Researcher: The binder covers a polar pocket on its target, a gamma-glutamylcyclotransferase AIG2-like domain-containing protein from Pseudoalteromonas luteoviolacea, along with the neighbouring helices and loops.

The target sequence is MNVKEYLYFAYGSNLSSLRLKARLPHVRLVASAVLHGYRLAFDMLSTDGSAKCNIVKATQEDIVYGAVYRLTQFEMDQLDAIEGARYERVELDVTMQNVSAAKVYCYVANTFVSDELPFDWYLNHVLVGAQEQGFPEFYIENIRAQKCTKDANKDKQASELNIYNR

The starting 80-residue minibinder is MSAEEEVIELIKELRDAIKEGKGKEEIEPIAEKIIKLMKENEFDHKFLSKLSNYIKDAEEDLQKAFVYVLKKSKFHDYGE

Modeller: Its third and fourth helices lie against target P25, H26 and F74, while its tail reaches into the pocket. All structures and binding verdicts here are computed predictions, not measurements. Each step is compared with the incumbent, the best design so far.

Researcher: How does the Y78->W substitution alter the interaction?

Modeller: The predicted interaction is essentially unaltered, so the incumbent stays. Like tyrosine, tryptophan rests against target R23 and I82. Its side-chain hydrogen bond goes to target N14 instead of R23, perhaps an even trade.

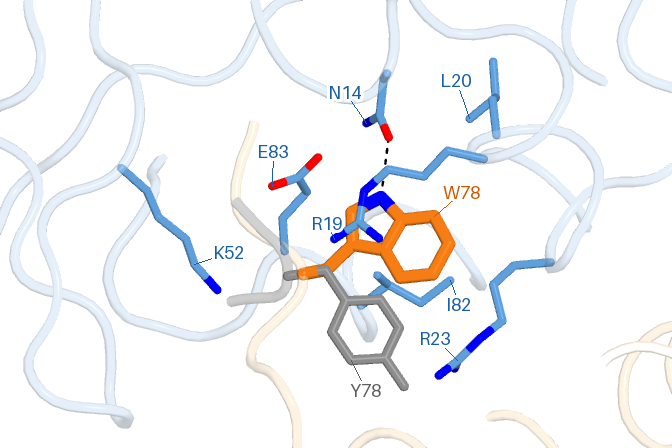
Y78->W near target N14, R23 and I82, with the old side chain gray, the new orange and target residues blue. Throughout, dashed lines are the polar contacts of just the one model drawn; the text follows the consensus of the predictions, so the two can differ.

Researcher: Verdict on S52->T?

Modeller: Neutral in the prediction, and not adopted. Both small hydroxyl side chains touch target P25 from the third helix, so the extra methyl apparently adds little.

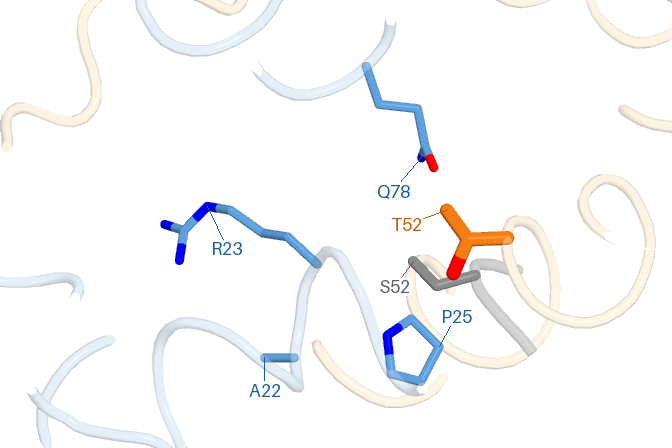
S52->T beside target R23 and P25.

Researcher: Would I regret ordering Q63->I?

Modeller: Probably; predicted binding gets far worse. Glutamine on the fourth helix lies against target F74. With isoleucine there is no reliable placement of the binder, so the cause is unclear.

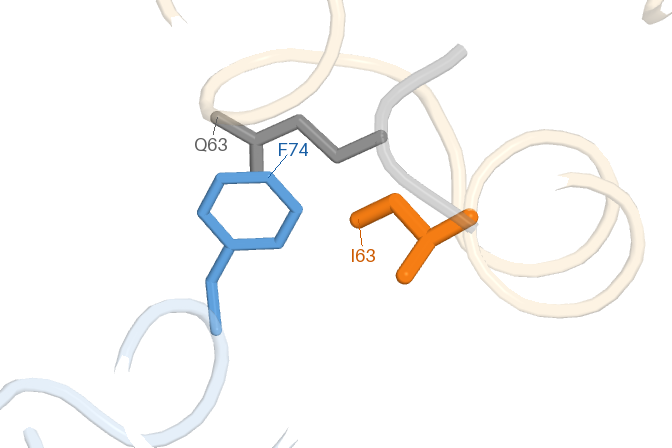
Q63->I beside target F74.

Researcher: Does F43->H disrupt association?

Modeller: No, it is predicted to promote association, and is kept. The loop phenylalanine touches target D155, K156 and S159, whereas histidine touches only K156. A polar ring may suit this charged patch, though the contacts alone don't explain the gain.

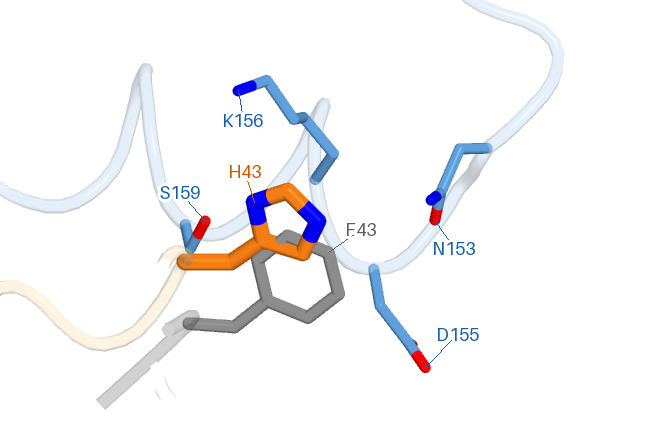
F43->H near target D155, K156 and S159.

Researcher: D57->E: tighter, looser or the same?

Modeller: Much looser, as modelled. Aspartate on the third helix hydrogen-bonds to target H26, while glutamate finds no lasting partner. The charge is identical, which suggests that length matters.

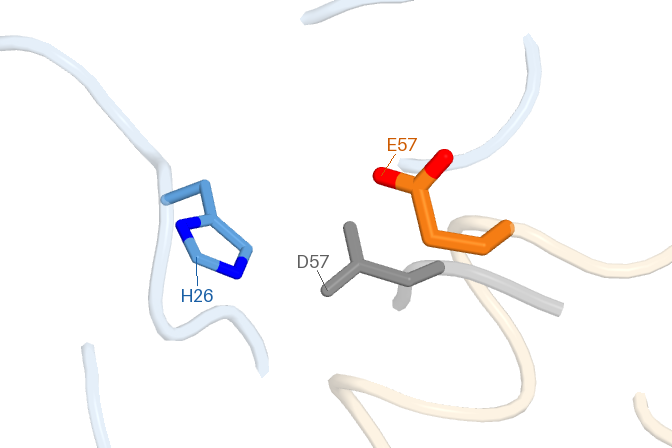
D57->E beside target H26.

Researcher: True or false: D57->G/Y78->H strengthens binding.

Modeller: False; predicted binding is far weaker, with no dependable pose. Glycine cannot make the side-chain bond to target H26, and histidine replaces a tyrosine whose backbone bonds to target S13 and R19. Either could be responsible.

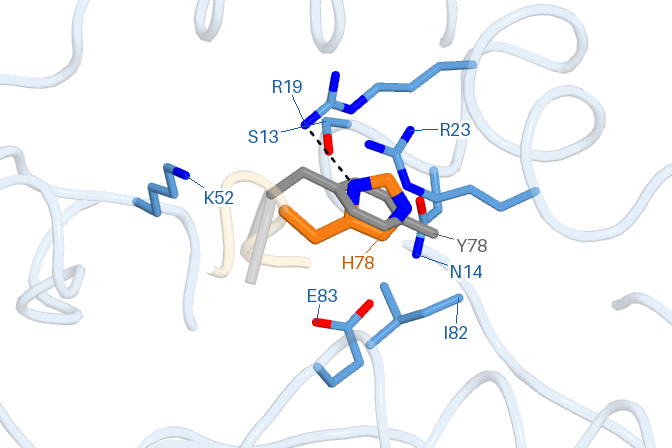
Y78->H near target S13, R19 and R23.

Researcher: What does S52->D/H76->R do to the interaction?

Modeller: It is greatly diminished in the prediction, and the binder's position becomes uncertain. In the incumbent, serine bonds to the backbone of target A22 and R23, and the tail histidine grazes target T47 and I82. Aspartate might be repelled by backbone carbonyls, but the two effects can't be separated.

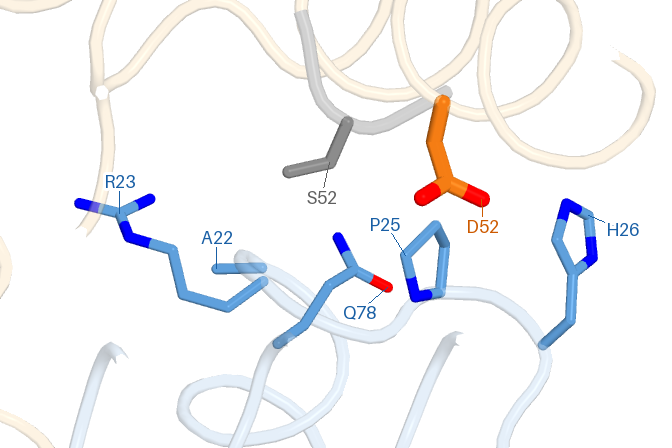
S52->D near target A22, R23 and P25.

Researcher: Your verdict on H76->L?

Modeller: Predicted to be beneficial, so it joins H43 in the incumbent. Leucine only brushes target A81 through G84, but binder D77 gains contact with target T47, and binder E80 a backbone bond to target S13. The tail may simply sit better.

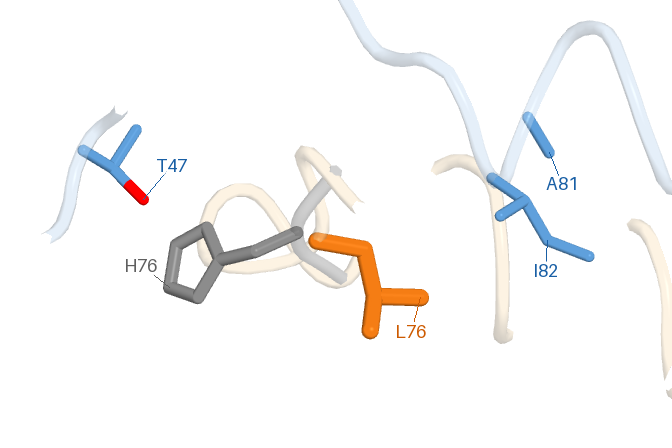
H76->L near target T47, A81 and I82.

Researcher: Is Y78->D something I'd regret ordering?

Modeller: Probably; modelled binding falls sharply. Tyrosine bonds to target N14, R19 and R23. Aspartate turns instead to target S46, T47 and K52, while binder D77 moves near target K156 and the like-charged E160. Binder S52 and K56 also lose contacts, so in this design the rearrangement may cost more than it returns.

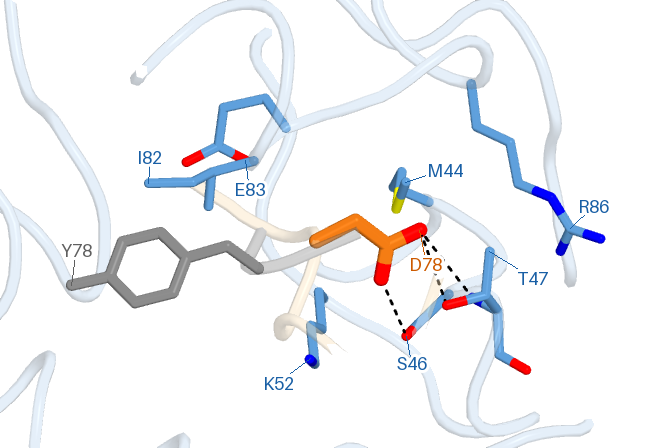
Y78->D near target S46, T47 and K52.

Researcher: Does N53->H disrupt association?

Modeller: Yes, severely, by prediction. Both residues touch target P25 from the third helix. Binder D77 loses its contact with target S46 and its salt bridge to target K52, but nothing local explains so large a drop.

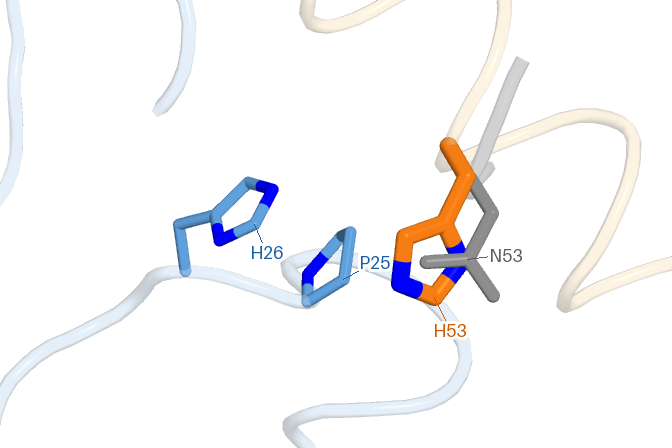
N53->H beside target P25 and H26.

Researcher: Tighter, looser or the same with K56->A?

Modeller: Predicted tighter, and carried forward. Lysine on the third helix touches target P25 and H26; alanine retains P25, and binder H43 picks up target D155. Removing a long, flexible chain may help the helix settle, even though binder D77 loses its salt bridge to target K52.

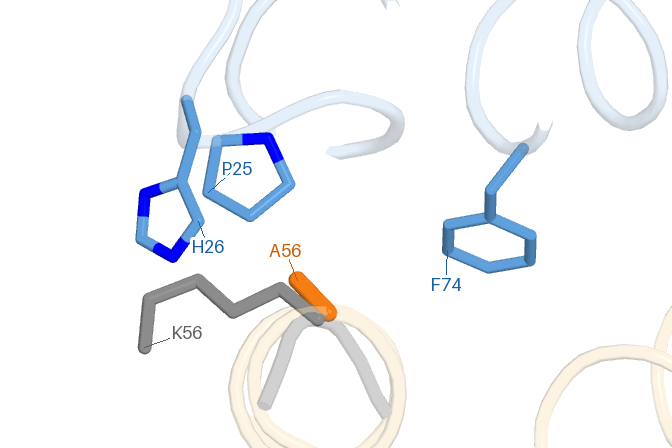
K56->A near target P25, H26 and F74.

Researcher: True or false: Q63->E improves binding.

Modeller: False; it is expected to weaken greatly. Glutamate still touches target F74, but binder I55 and V67 lose that ring as binder E60 and K64 meet it. Charged neighbours seem a poor replacement for hydrophobic ones.

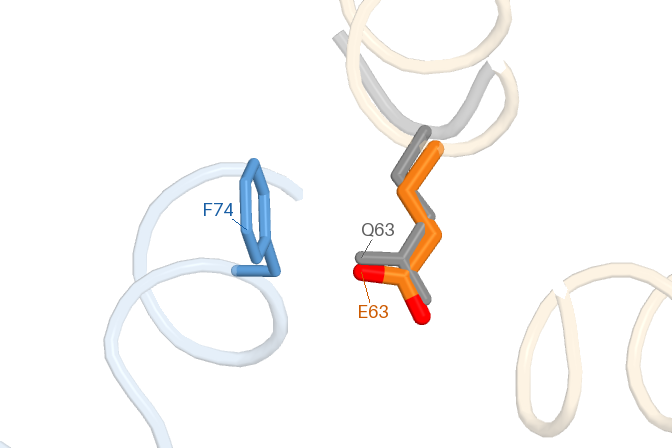
Q63->E beside target F74.

Researcher: How does N53->W/Y78->W alter the interaction?

Modeller: The computed interaction is diminished. Binder W53 extends from target P25 to H26. Binder W78 adds target R19 and L20 but lacks tyrosine's backbone bonds to target K52 and I82. Y78->W was neutral earlier, which casts suspicion on W53, although the incumbent has since changed.

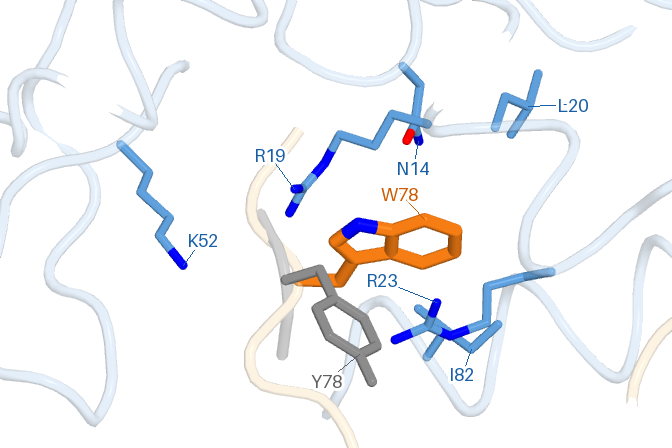
Y78->W near target R19, L20, R23 and I82.

Researcher: Verdict on L48->V?

Modeller: Neutral as modelled, so leucine stays. It rests on target A22 and R23 from the third helix, and the shorter valine scarcely reaches them. Close packing here seems dispensable.

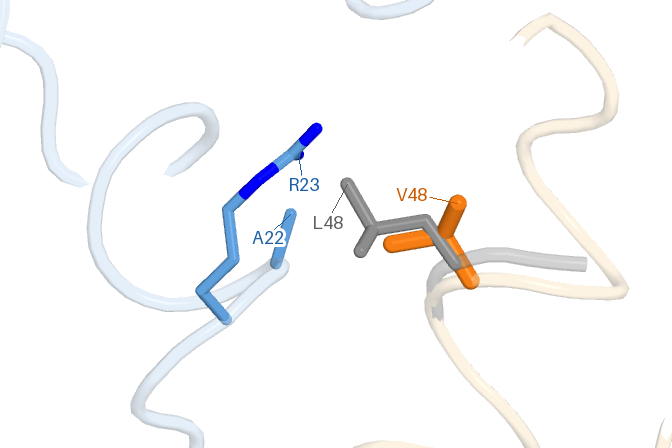
L48->V beside target A22 and R23.

Researcher: Would I regret ordering F66->W/Y78->D?

Modeller: No, predicted binding improves, and both are kept. On the fourth helix, phenylalanine only skims target F74 and Q78, while tryptophan lies against both and hydrogen-bonds to Q78. Binder position 78 exchanges packing against target R23 and I82 for hydrogen bonds to target S46 and T47 and a salt bridge to target K52. Y78->D fared badly before, so W66 may supply the support it needs, but A56 is also new since then and W66 has no step of its own.

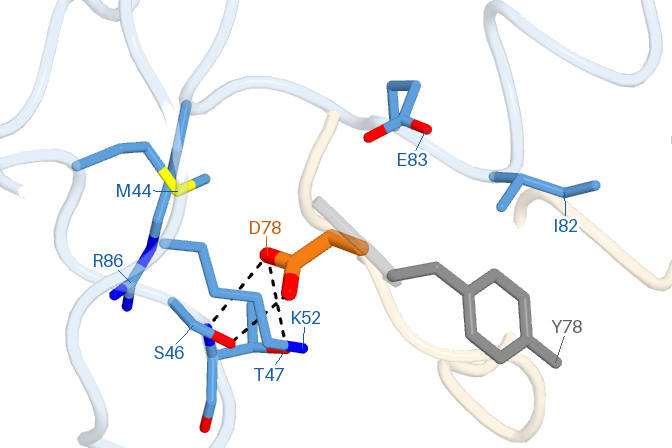
Y78->D near target S46, T47, K52 and E83.

Researcher: Does D77->Q disrupt association?

Modeller: Yes, the prediction is plainly worse. The binder's aspartate forms salt bridges with target R19 and K156, while glutamine shifts to target I82 and G84. Binder D78 gains bridges to target R19 and R23 but loses its bond to target S46. The charge at 77 appears useful despite the nearby target D48 and E160.

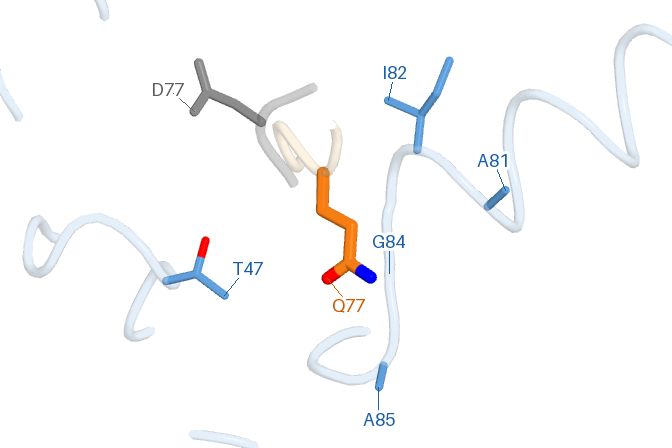
D77->Q near target I82 and G84, with the old binder laid onto the new pose.

Researcher: V67->F: tighter, looser or the same?

Modeller: Far looser, by prediction. Valine on the fourth helix fits against target F74 and D77. Phenylalanine also reaches target Q78, but binder W66 loses its packing on F74 and Q78, which suggests crowding.

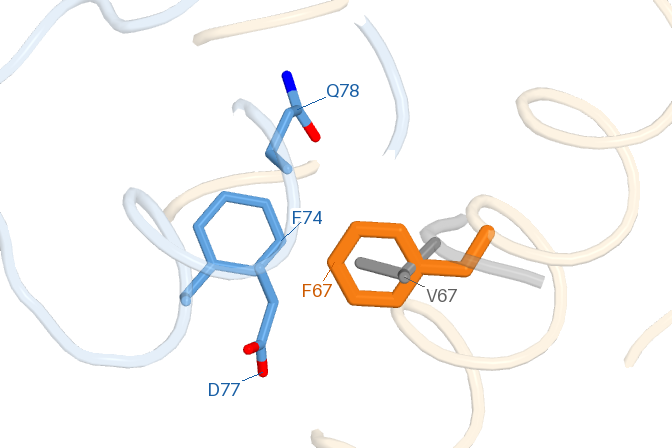
V67->F near target F74, D77 and Q78.

Researcher: True or false: N53->V/V67->S strengthens binding.

Modeller: False; computed binding is much weaker. Binder V53 still touches target P25, but serine hardly reaches target F74, and binder W66 loses its packing on target Q78. Lost hydrophobic contact is a plausible cause, though neither substitution is isolated.

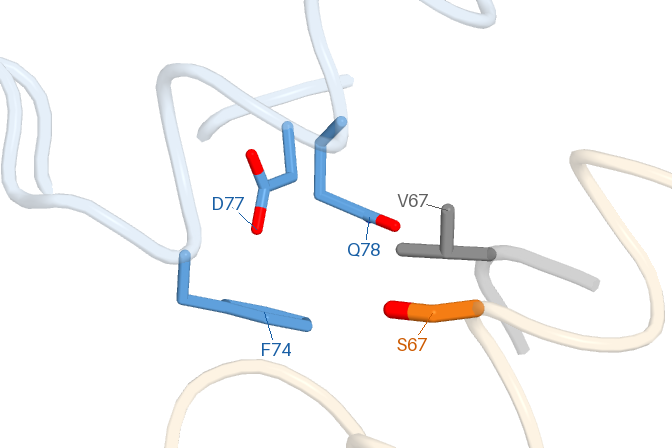
V67->S near target F74, D77 and Q78.

Researcher: Which design is best overall?

Modeller: The incumbent carrying F43->H/K56->A/F66->W/H76->L/Y78->D. It has a confidently modelled interface and is predicted to bind far better than the start.

Its sequence is MSAEEEVIELIKELRDAIKEGKGKEEIEPIAEKIIKLMKENEHDHKFLSKLSNYIADAEEDLQKAWVYVLKKSKFLDDGE

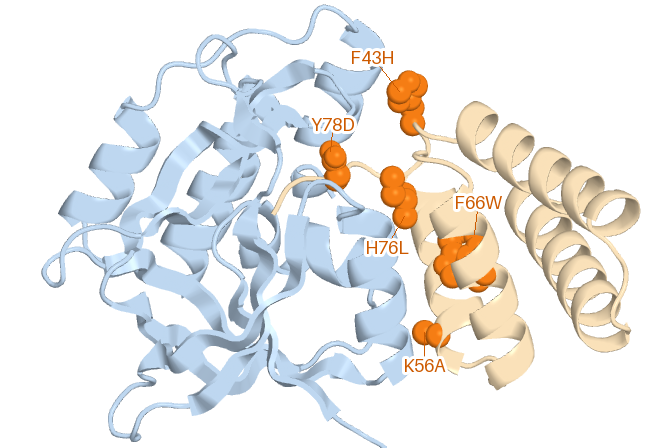
The final complex, with the target pale blue, the binder pale orange and side chains that differ from the start as orange spheres.

Researcher: What does this target want from a binder?

Modeller: Around target F74 and Q78, the predictions favor binder I55, W66, V67 and L70 as a hydrophobic cluster, with uncharged Q63 alongside. They disfavor isoleucine or glutamate at 63 and a bulky ring at 67.

Near target P25 and H26, they favor compact binder residues: serine or threonine at 52, asparagine at 53, alanine at 56 and aspartate at 57. Rings at 53 and a longer acid at 57 look best avoided. Histidine is preferred to phenylalanine at binder position 43, beside target K156.

In the pocket, they favor leucine at binder position 76, followed by an acidic tail. Binder D77 pairs with target R19 and K156, and binder D78 with target K52, though D78 comes out ahead only in the design that also has W66 and A56. Binder G79 and E80, never varied, bond to target S13, with E80 also nestling among the pocket's tyrosines.